# Swapping side chains on a minibinder for a CENP-V/GFA protein

The target is a CENP-V/GFA domain-containing protein from Pleosporales.

Target sequence: MPTGGCMCGNVRYEVQGDMEAQILCHCYDCRKISGTTYSTNALQSKDGFKILQGTPKEHKKTADSGSNITSFFCGDCGSTMWRESDSYTGKMIIKVGTLDDHSILDNFSTKIELFTKNRPKWVGTQEGAAQK

Starting binder: GGLTVIEYMVVYLQTGKEEDLLDFAKALKKEIKNSSKEKVIKLIYELGKFMKDPEGFAEELIKFLEENPNVTPEELAEFLRKLIKKYQ

Backbone model:
Amino acid sequence: MPTGGCMCGNVRYEVQGDMEAQILCHCYDCRKISGTTYSTNALQSKDGFKILQGTPKEHKKTADSGSNITSFFCGDCGSTMWRESDSYTGKMIIKVGTLDDHSILDNFSTKIELFTKNRPKWVGTQEGAAQK
Amino acid sequence: GGLTVIEYMVVYLQTGKEEDLLDFAKALKKEIKNSSKEKVIKLIYELGKFMKDPEGFAEELIKFLEENPNVTPEELAEFLRKLIKKYQ
Repeated sequence: MPTGGCMCGNVRYEVQGDMEAQILCHCYDCRKISGTTYSTNALQSKDGFKILQGTPKEHKKTADSGSNITSFFCGDCGSTMWRESDSYTGKMIIKVGTLDDHSILDNFSTKIELFTKNRPKWVGTQEGAAQK
Repeated sequence: GGLTVIEYMVVYLQTGKEEDLLDFAKALKKEIKNSSKEKVIKLIYELGKFMKDPEGFAEELIKFLEENPNVTPEELAEFLRKLIKKYQ
């Protein structure tokens, strides 16, 4: 059972089910959320998700597309663990780096890169991924 | 590699761009041509799971495809735009 959580361990979650999309996002919000060049995301159904421990804080923002996007993060350590979009009702966007099983990220196979016009020159392109 | 139909849908839902909608429509048409009716119906119900009313979306899309077996990618894209807006 895939489990995950924040850096300090105060918020814990479980998520079952298939990754429906495997995405790197180069948008500027993702830079600020991650503190790095891109975010690494798995989109999947909320049906297999539950909070095991703690209560995340929420931050809501309207994206340039007009969609409302909510970030779920730990109020103690600041880790953003997942996001939800009203463009994907019933879905969630897992920050894959917050999953406990390191082999999931080690074997991550990026299918889509979003906002690639923002990619810094020194960051490599993911081979085989759609460039959007 | 190419994307799955679901992945093309995700790209459009994220970008809102007409070119991505057309790519989604093309991928769906290709899947309809290359897969059994049973597999296509199953796929359409999976696409519906992105919407607030999954069954409404799926049933309406199935009906449209049955009534329009020679639909062009452009015509399918136009229908998909309206359908997504209705059920999102």

All structures and effects here are computed rather than measured, with each outcome reflecting how a model rates the interface.

## The binder's helices and loops

Step 1 makes three swaps in the starting design, our parent: V to K at position 11, F to M at position 50 and K to N at position 52. The result is a large predicted loss. In the parent, V11 rests on the target's I112 and K132, F50 on its L43 and K91, and K52 on its T89. The variant cannot be placed reliably, though a lysine beside the target's K132 is one plausible problem.

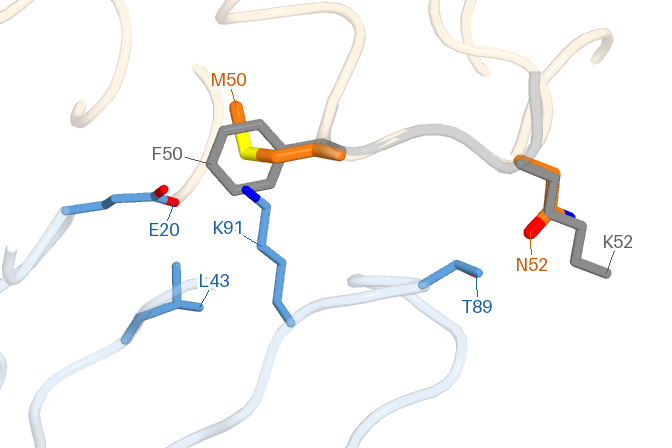
F to M at 50 and K to N at 52, overlaid on the parent's pose near target L43, T89 and K91, with old side chains gray, new ones orange and target residues blue. Throughout, dashed lines are the polar contacts of just the one model drawn; the description keeps to bonds found in a majority of the models.

Step 2 tries L to M at position 3, V to A at position 11 and D to K at position 23, and comes out far behind in the prediction. The parent's L3 lies against the target's K111, I112 and A130, while D23 forms a salt bridge with its K132. The new pose is uncertain, but reversing that charge and shrinking V11 could both be costly.

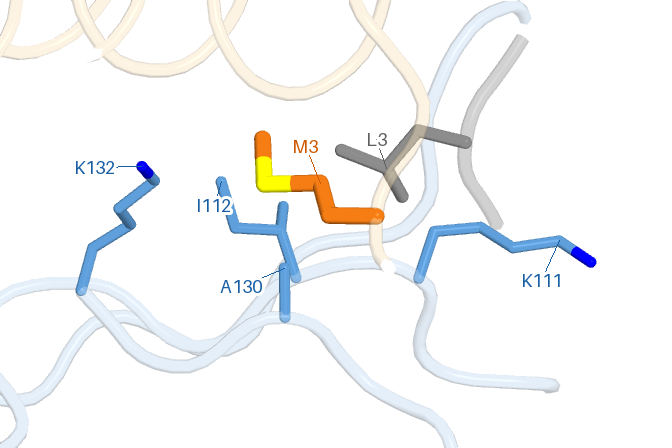
L to M at 3, with target K111, I112, A130 and K132.

Step 3, E to D at position 7 with F to L at position 50, is expected to hurt badly. No dependable pose emerges. Both side chains get smaller, so position 7 may fall short of the target's K111 and I112, or position 50 of its L43.

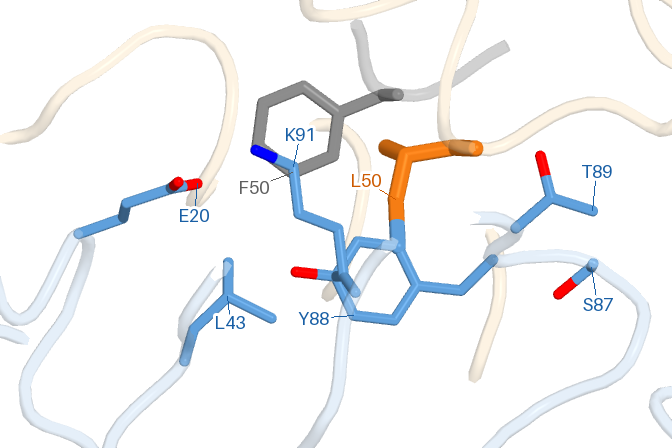
F to L at 50, near target L43, Y88 and K91.

## The binder's tail and the target's K132

Step 4 swaps Q to E at position 88, and the prediction stays about level. The binder's Q88 only grazes the target's S87, and glutamate finds no lasting partner. Contacts shift elsewhere without net benefit, so the parent stays.

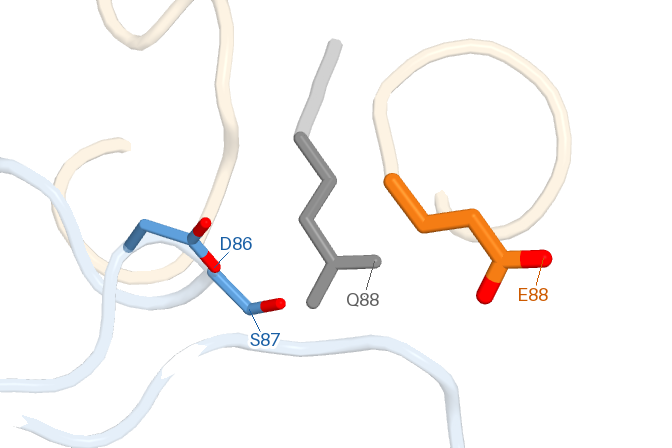
Q to E at 88, beside target D86 and S87.

In step 5, D to E at position 20 alone brings a large predicted loss. The binder's D20 forms a salt bridge with the target's K132, and the variant has no trustworthy pose. Since the charge is preserved, the extra length may be the trouble, though contacts cannot confirm it.

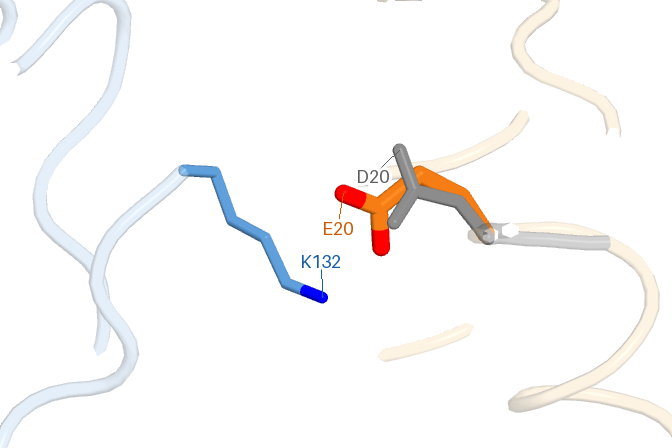
D to E at 20, overlaid on the parent's pose beside target K132.

Step 6, Q to N at position 88, leaves the prediction essentially unchanged. Asparagine sits more fully against the target's S87 than glutamine does, but this contact at the binder's tip seems to count for little.

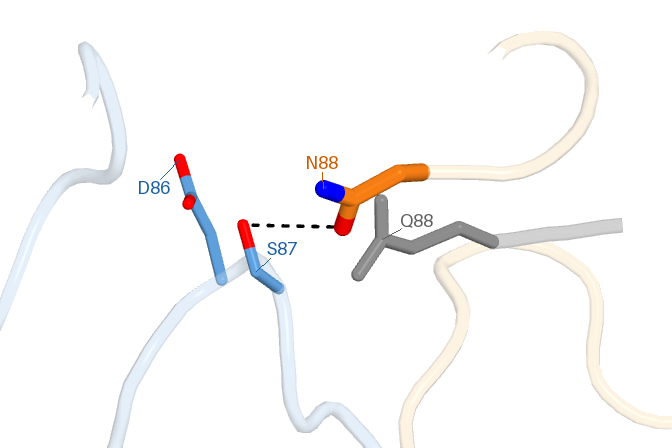
Q to N at 88, beside target D86 and S87.

Step 7 pairs D to I at position 23 with K to E at position 49 and comes out behind in the prediction. Isoleucine cannot keep the salt bridge to the target's K132, whereas K49 only brushes the target's T89 and K91. That makes position 23 the likelier cause, although the variant's placement is unclear.

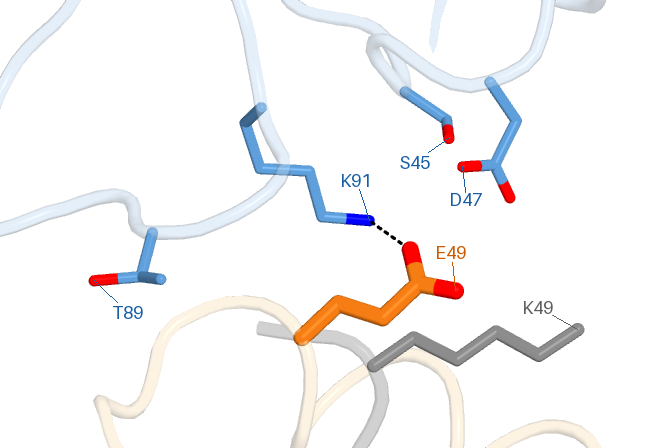
K to E at 49, near target D47, T89 and K91.

With V to Q at position 11 and D to N at position 20, step 8 suffers a large predicted loss. One swap puts a polar group where valine meets the target's I112, and the other removes a charge facing its K132. Without a reliable pose, either remains suspect.

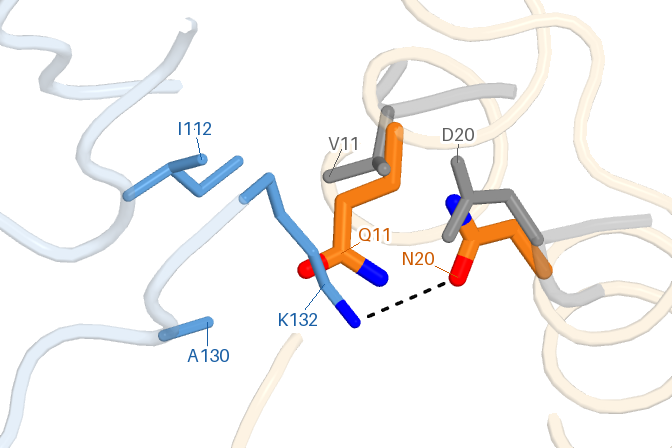
V to Q at 11 and D to N at 20, with target I112, A130 and K132.

Step 9 combines L to V at position 3 with D to N at position 20 and is expected to hurt, though less severely. The pose is again unresolved. Valine has less reach toward the target's K111, I112 and A130, and the charge facing K132 is gone. Since both steps share N20, the milder loss hints that Q11 is harder to accommodate than V3.

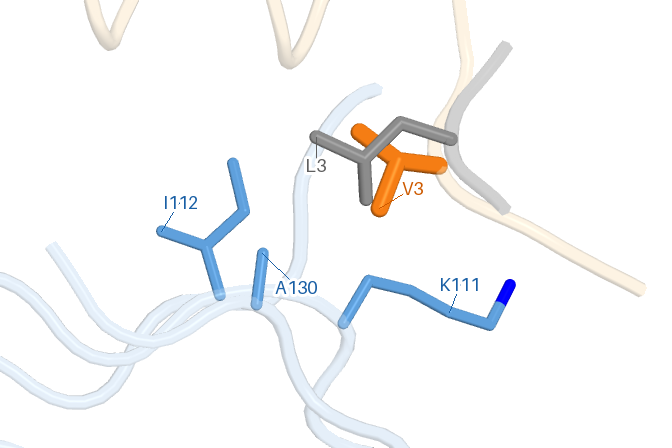
L to V at 3, with target K111, I112 and A130.

## Helix 1 and the surface around the target's Y88

Step 10, L to Y at position 13, is roughly neutral in the prediction. Tyrosine keeps leucine's contact with the target's Y88 and adds S87. Meanwhile the binder's L3 slips off the target's I112 and A130, perhaps offsetting the addition.

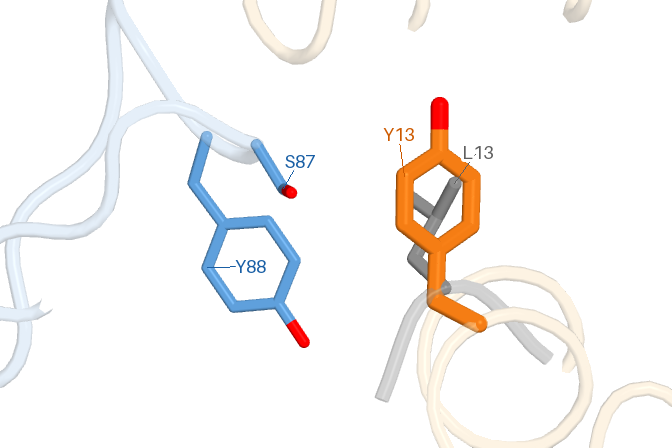
L to Y at 13, beside target S87 and Y88.

Step 11 brings I to H at position 6, V to Y at position 10 and D to E at position 23. Together they give a predicted gain and become the new parent. I6 and V10 hardly reach the target, but H6 hydrogen-bonds to its E20, and Y10 spreads across its I23, L43, Y88 and I93. A large ring suits that mostly hydrophobic patch and plausibly outweighs the salt bridge to K132 that position 23 loses here. No swap is isolated, so the credit is shared.

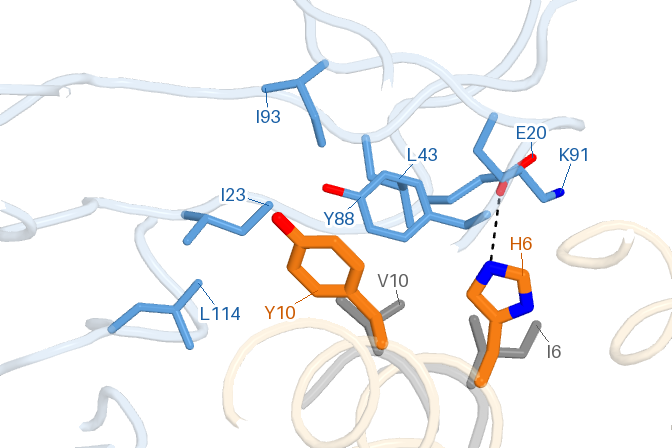
V to Y at 10 and I to H at 6, with target E20, I23, L43, Y88 and I93.

Step 12 makes L to S at position 3, F to A at position 50 and Q to M at position 88, for a predicted loss. Serine gives up leucine's contacts with the target's I112 and A130. Alanine loses the ring's packing against the target's L43, Y88 and K91, along with a backbone hydrogen bond to T89. Methionine settles against the target's S87, apparently too little to repay the lost hydrophobic surface.

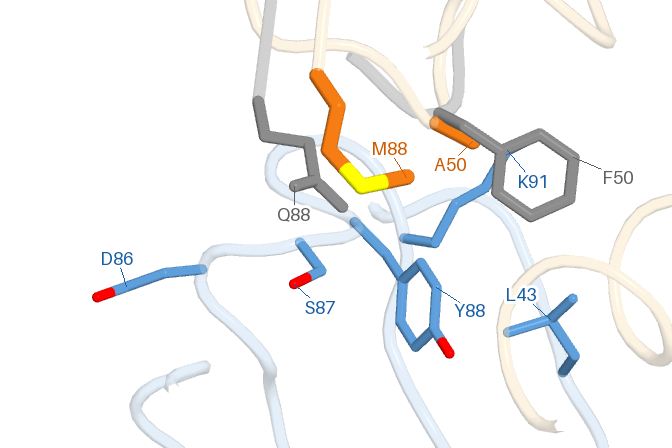
F to A at 50 and Q to M at 88, near target L43, S87, Y88 and K91.

Step 13, E to D at position 7 and V to D at position 11, falls far behind in the prediction. The parent's E7 now forms a salt bridge with the target's K111, and both E7 and V11 touch its I112. The variant's position is uncertain, but two short acids seem poorly matched to that nonpolar side chain.

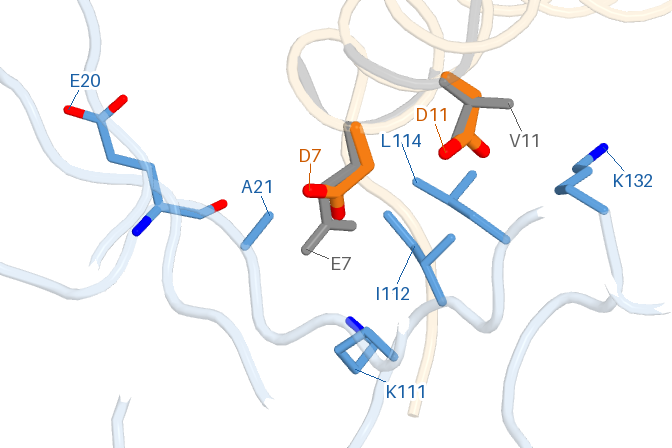
E to D at 7 and V to D at 11, overlaid on the parent's pose near target K111, I112 and K132.

Step 14 swaps Y to F at position 12 and M to F at position 51. It comes out ahead in the prediction, and both swaps carry forward. Position 12 has no persistent target contact in either form, and position 51 still only skims the target's S87 and T89. The binder's F50 gains a backbone hydrogen bond to the target's G90, while H6 lets go of its E20. These contacts do not clearly explain the gain.

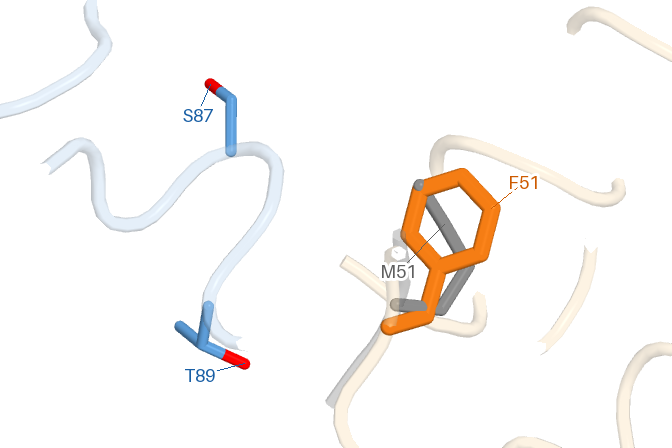
M to F at 51, beside target S87 and T89.

In step 15, Y to I at position 10 with K to W at position 49 is expected to hurt. Isoleucine keeps the target's L43 and picks up A21, but loses I23, Y88 and I93. Tryptophan remains as peripheral as lysine. The lost ring is a likely cause, although the parent's salt bridges from D20 and E23 to the target's K132 also disappear.

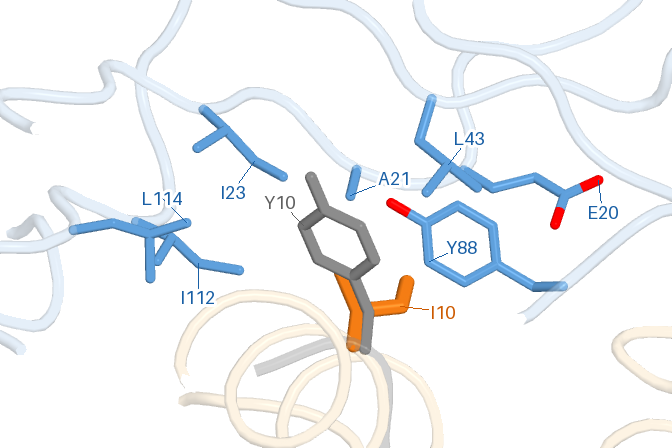
Y to I at 10, with target A21, I23, L43 and Y88.

## The edges of the interface

Step 16, K to R at position 49, makes no real difference to the prediction. Lysine merely brushes the target's G90 and K91, while arginine forms a salt bridge with its D47. Such pairs at an interface's edge often add little, perhaps because water competes for both charges.

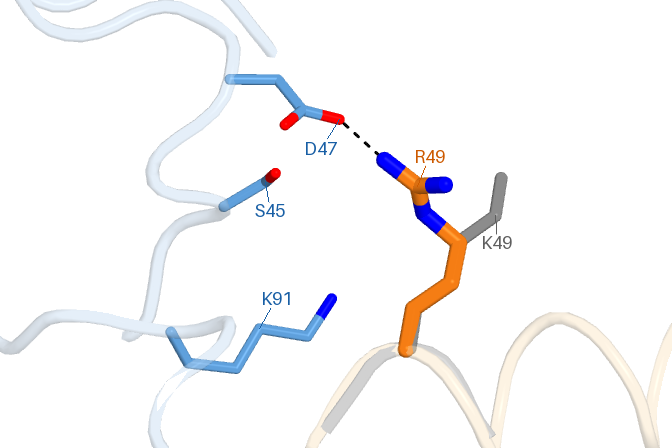
K to R at 49, near target S45, D47 and K91.

Step 17 joins E to D at position 7 with F to Q at position 50, and the predicted loss is large. No convincing pose remains. Aspartate may not reach the target's K111, and glutamine offers a polar amide where a ring meets its L43 and Y88. Every variant with D7 fares very poorly, but each carries another swap too.

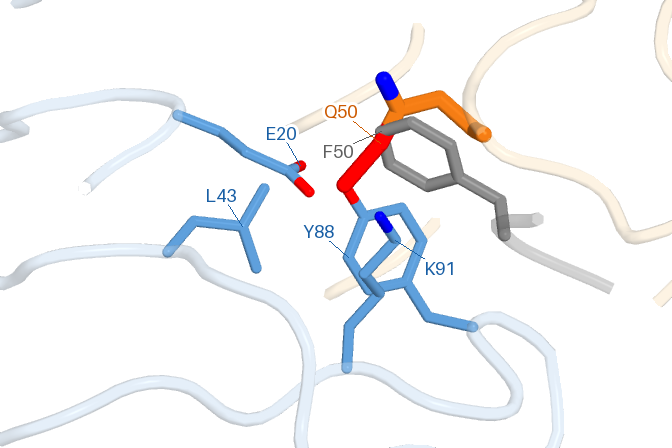
F to Q at 50, near target L43, Y88 and K91.

Step 18 changes only Q to A at position 14 and yields a predicted gain, making it the new parent. Glutamine hydrogen-bonds to the target's Y88 and leans on its L114, while alanine makes only glancing contacts. However, the binder's Y10 now reaches L114, and H6 regains the target's E20. The smaller, helix-friendly residue may let helix 1 seat better.

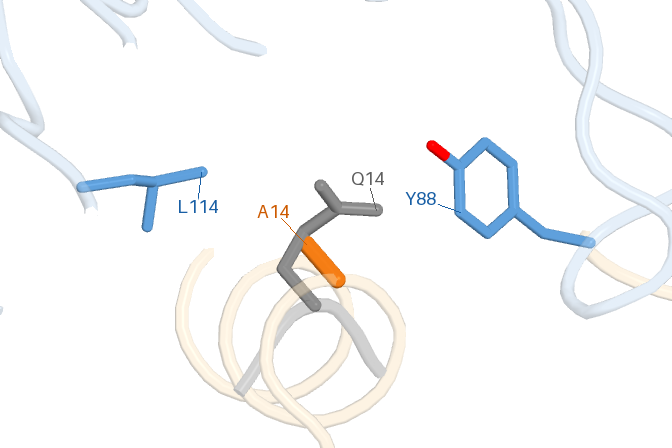
Q to A at 14, beside target Y88 and L114.

Step 19 tries H to Y at position 6, D to T at position 20 and K to T at position 49, and comes out behind in the prediction. Tyrosine keeps histidine's hydrogen bond to the target's E20, and both Y6 and T49 add one to its K91. T20 loses aspartate's by now faint contact with the target's K132. These contacts leave the loss unexplained.

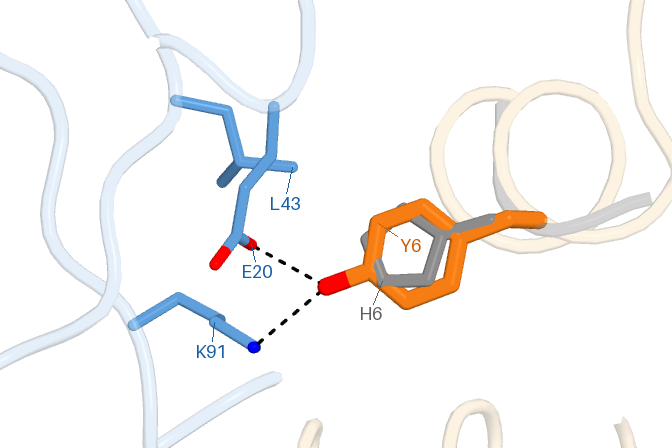
H to Y at 6, with target E20, L43 and K91.

## What the target wants

The best design comes from step 18 and carries H6, Y10, F12, A14, E23 and F51. It is far ahead of the start in the prediction, with a confidently modelled interface.

Final binder: GGLTVHEYMYVFLATGKEEDLLEFAKALKKEIKNSSKEKVIKLIYELGKFFKDPEGFAEELIKFLEENPNVTPEELAEFLRKLIKKYQ

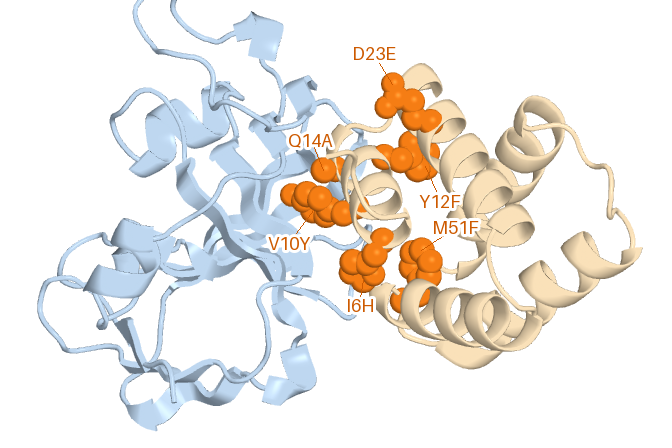
The final complex, with the target pale blue, the binder pale orange and side chains that differ from the start as orange spheres.

The predictions favor aromatic rings at binder positions 10 and 50, covering the target's L43 and Y88, with Y10 extending to I23, I93 and L114. They also favor nonpolar L3 and V11 against the target's I112, and a small residue at position 14.

Around that core, the preferred design places H6 at the target's E20, E7 at its K111, and the acids D20 and E23 near its K132. Binder positions 13, 49 and 88 tolerate the single swaps tried, but extra contacts there bring no predicted gain.

The swaps to avoid are those that shrink the rings, make position 11 polar, shorten E7, lengthen D20 or remove negative charge near the target's K132. Apart from lengthening D20, these warnings rest on combined swaps, so their individual costs remain uncertain.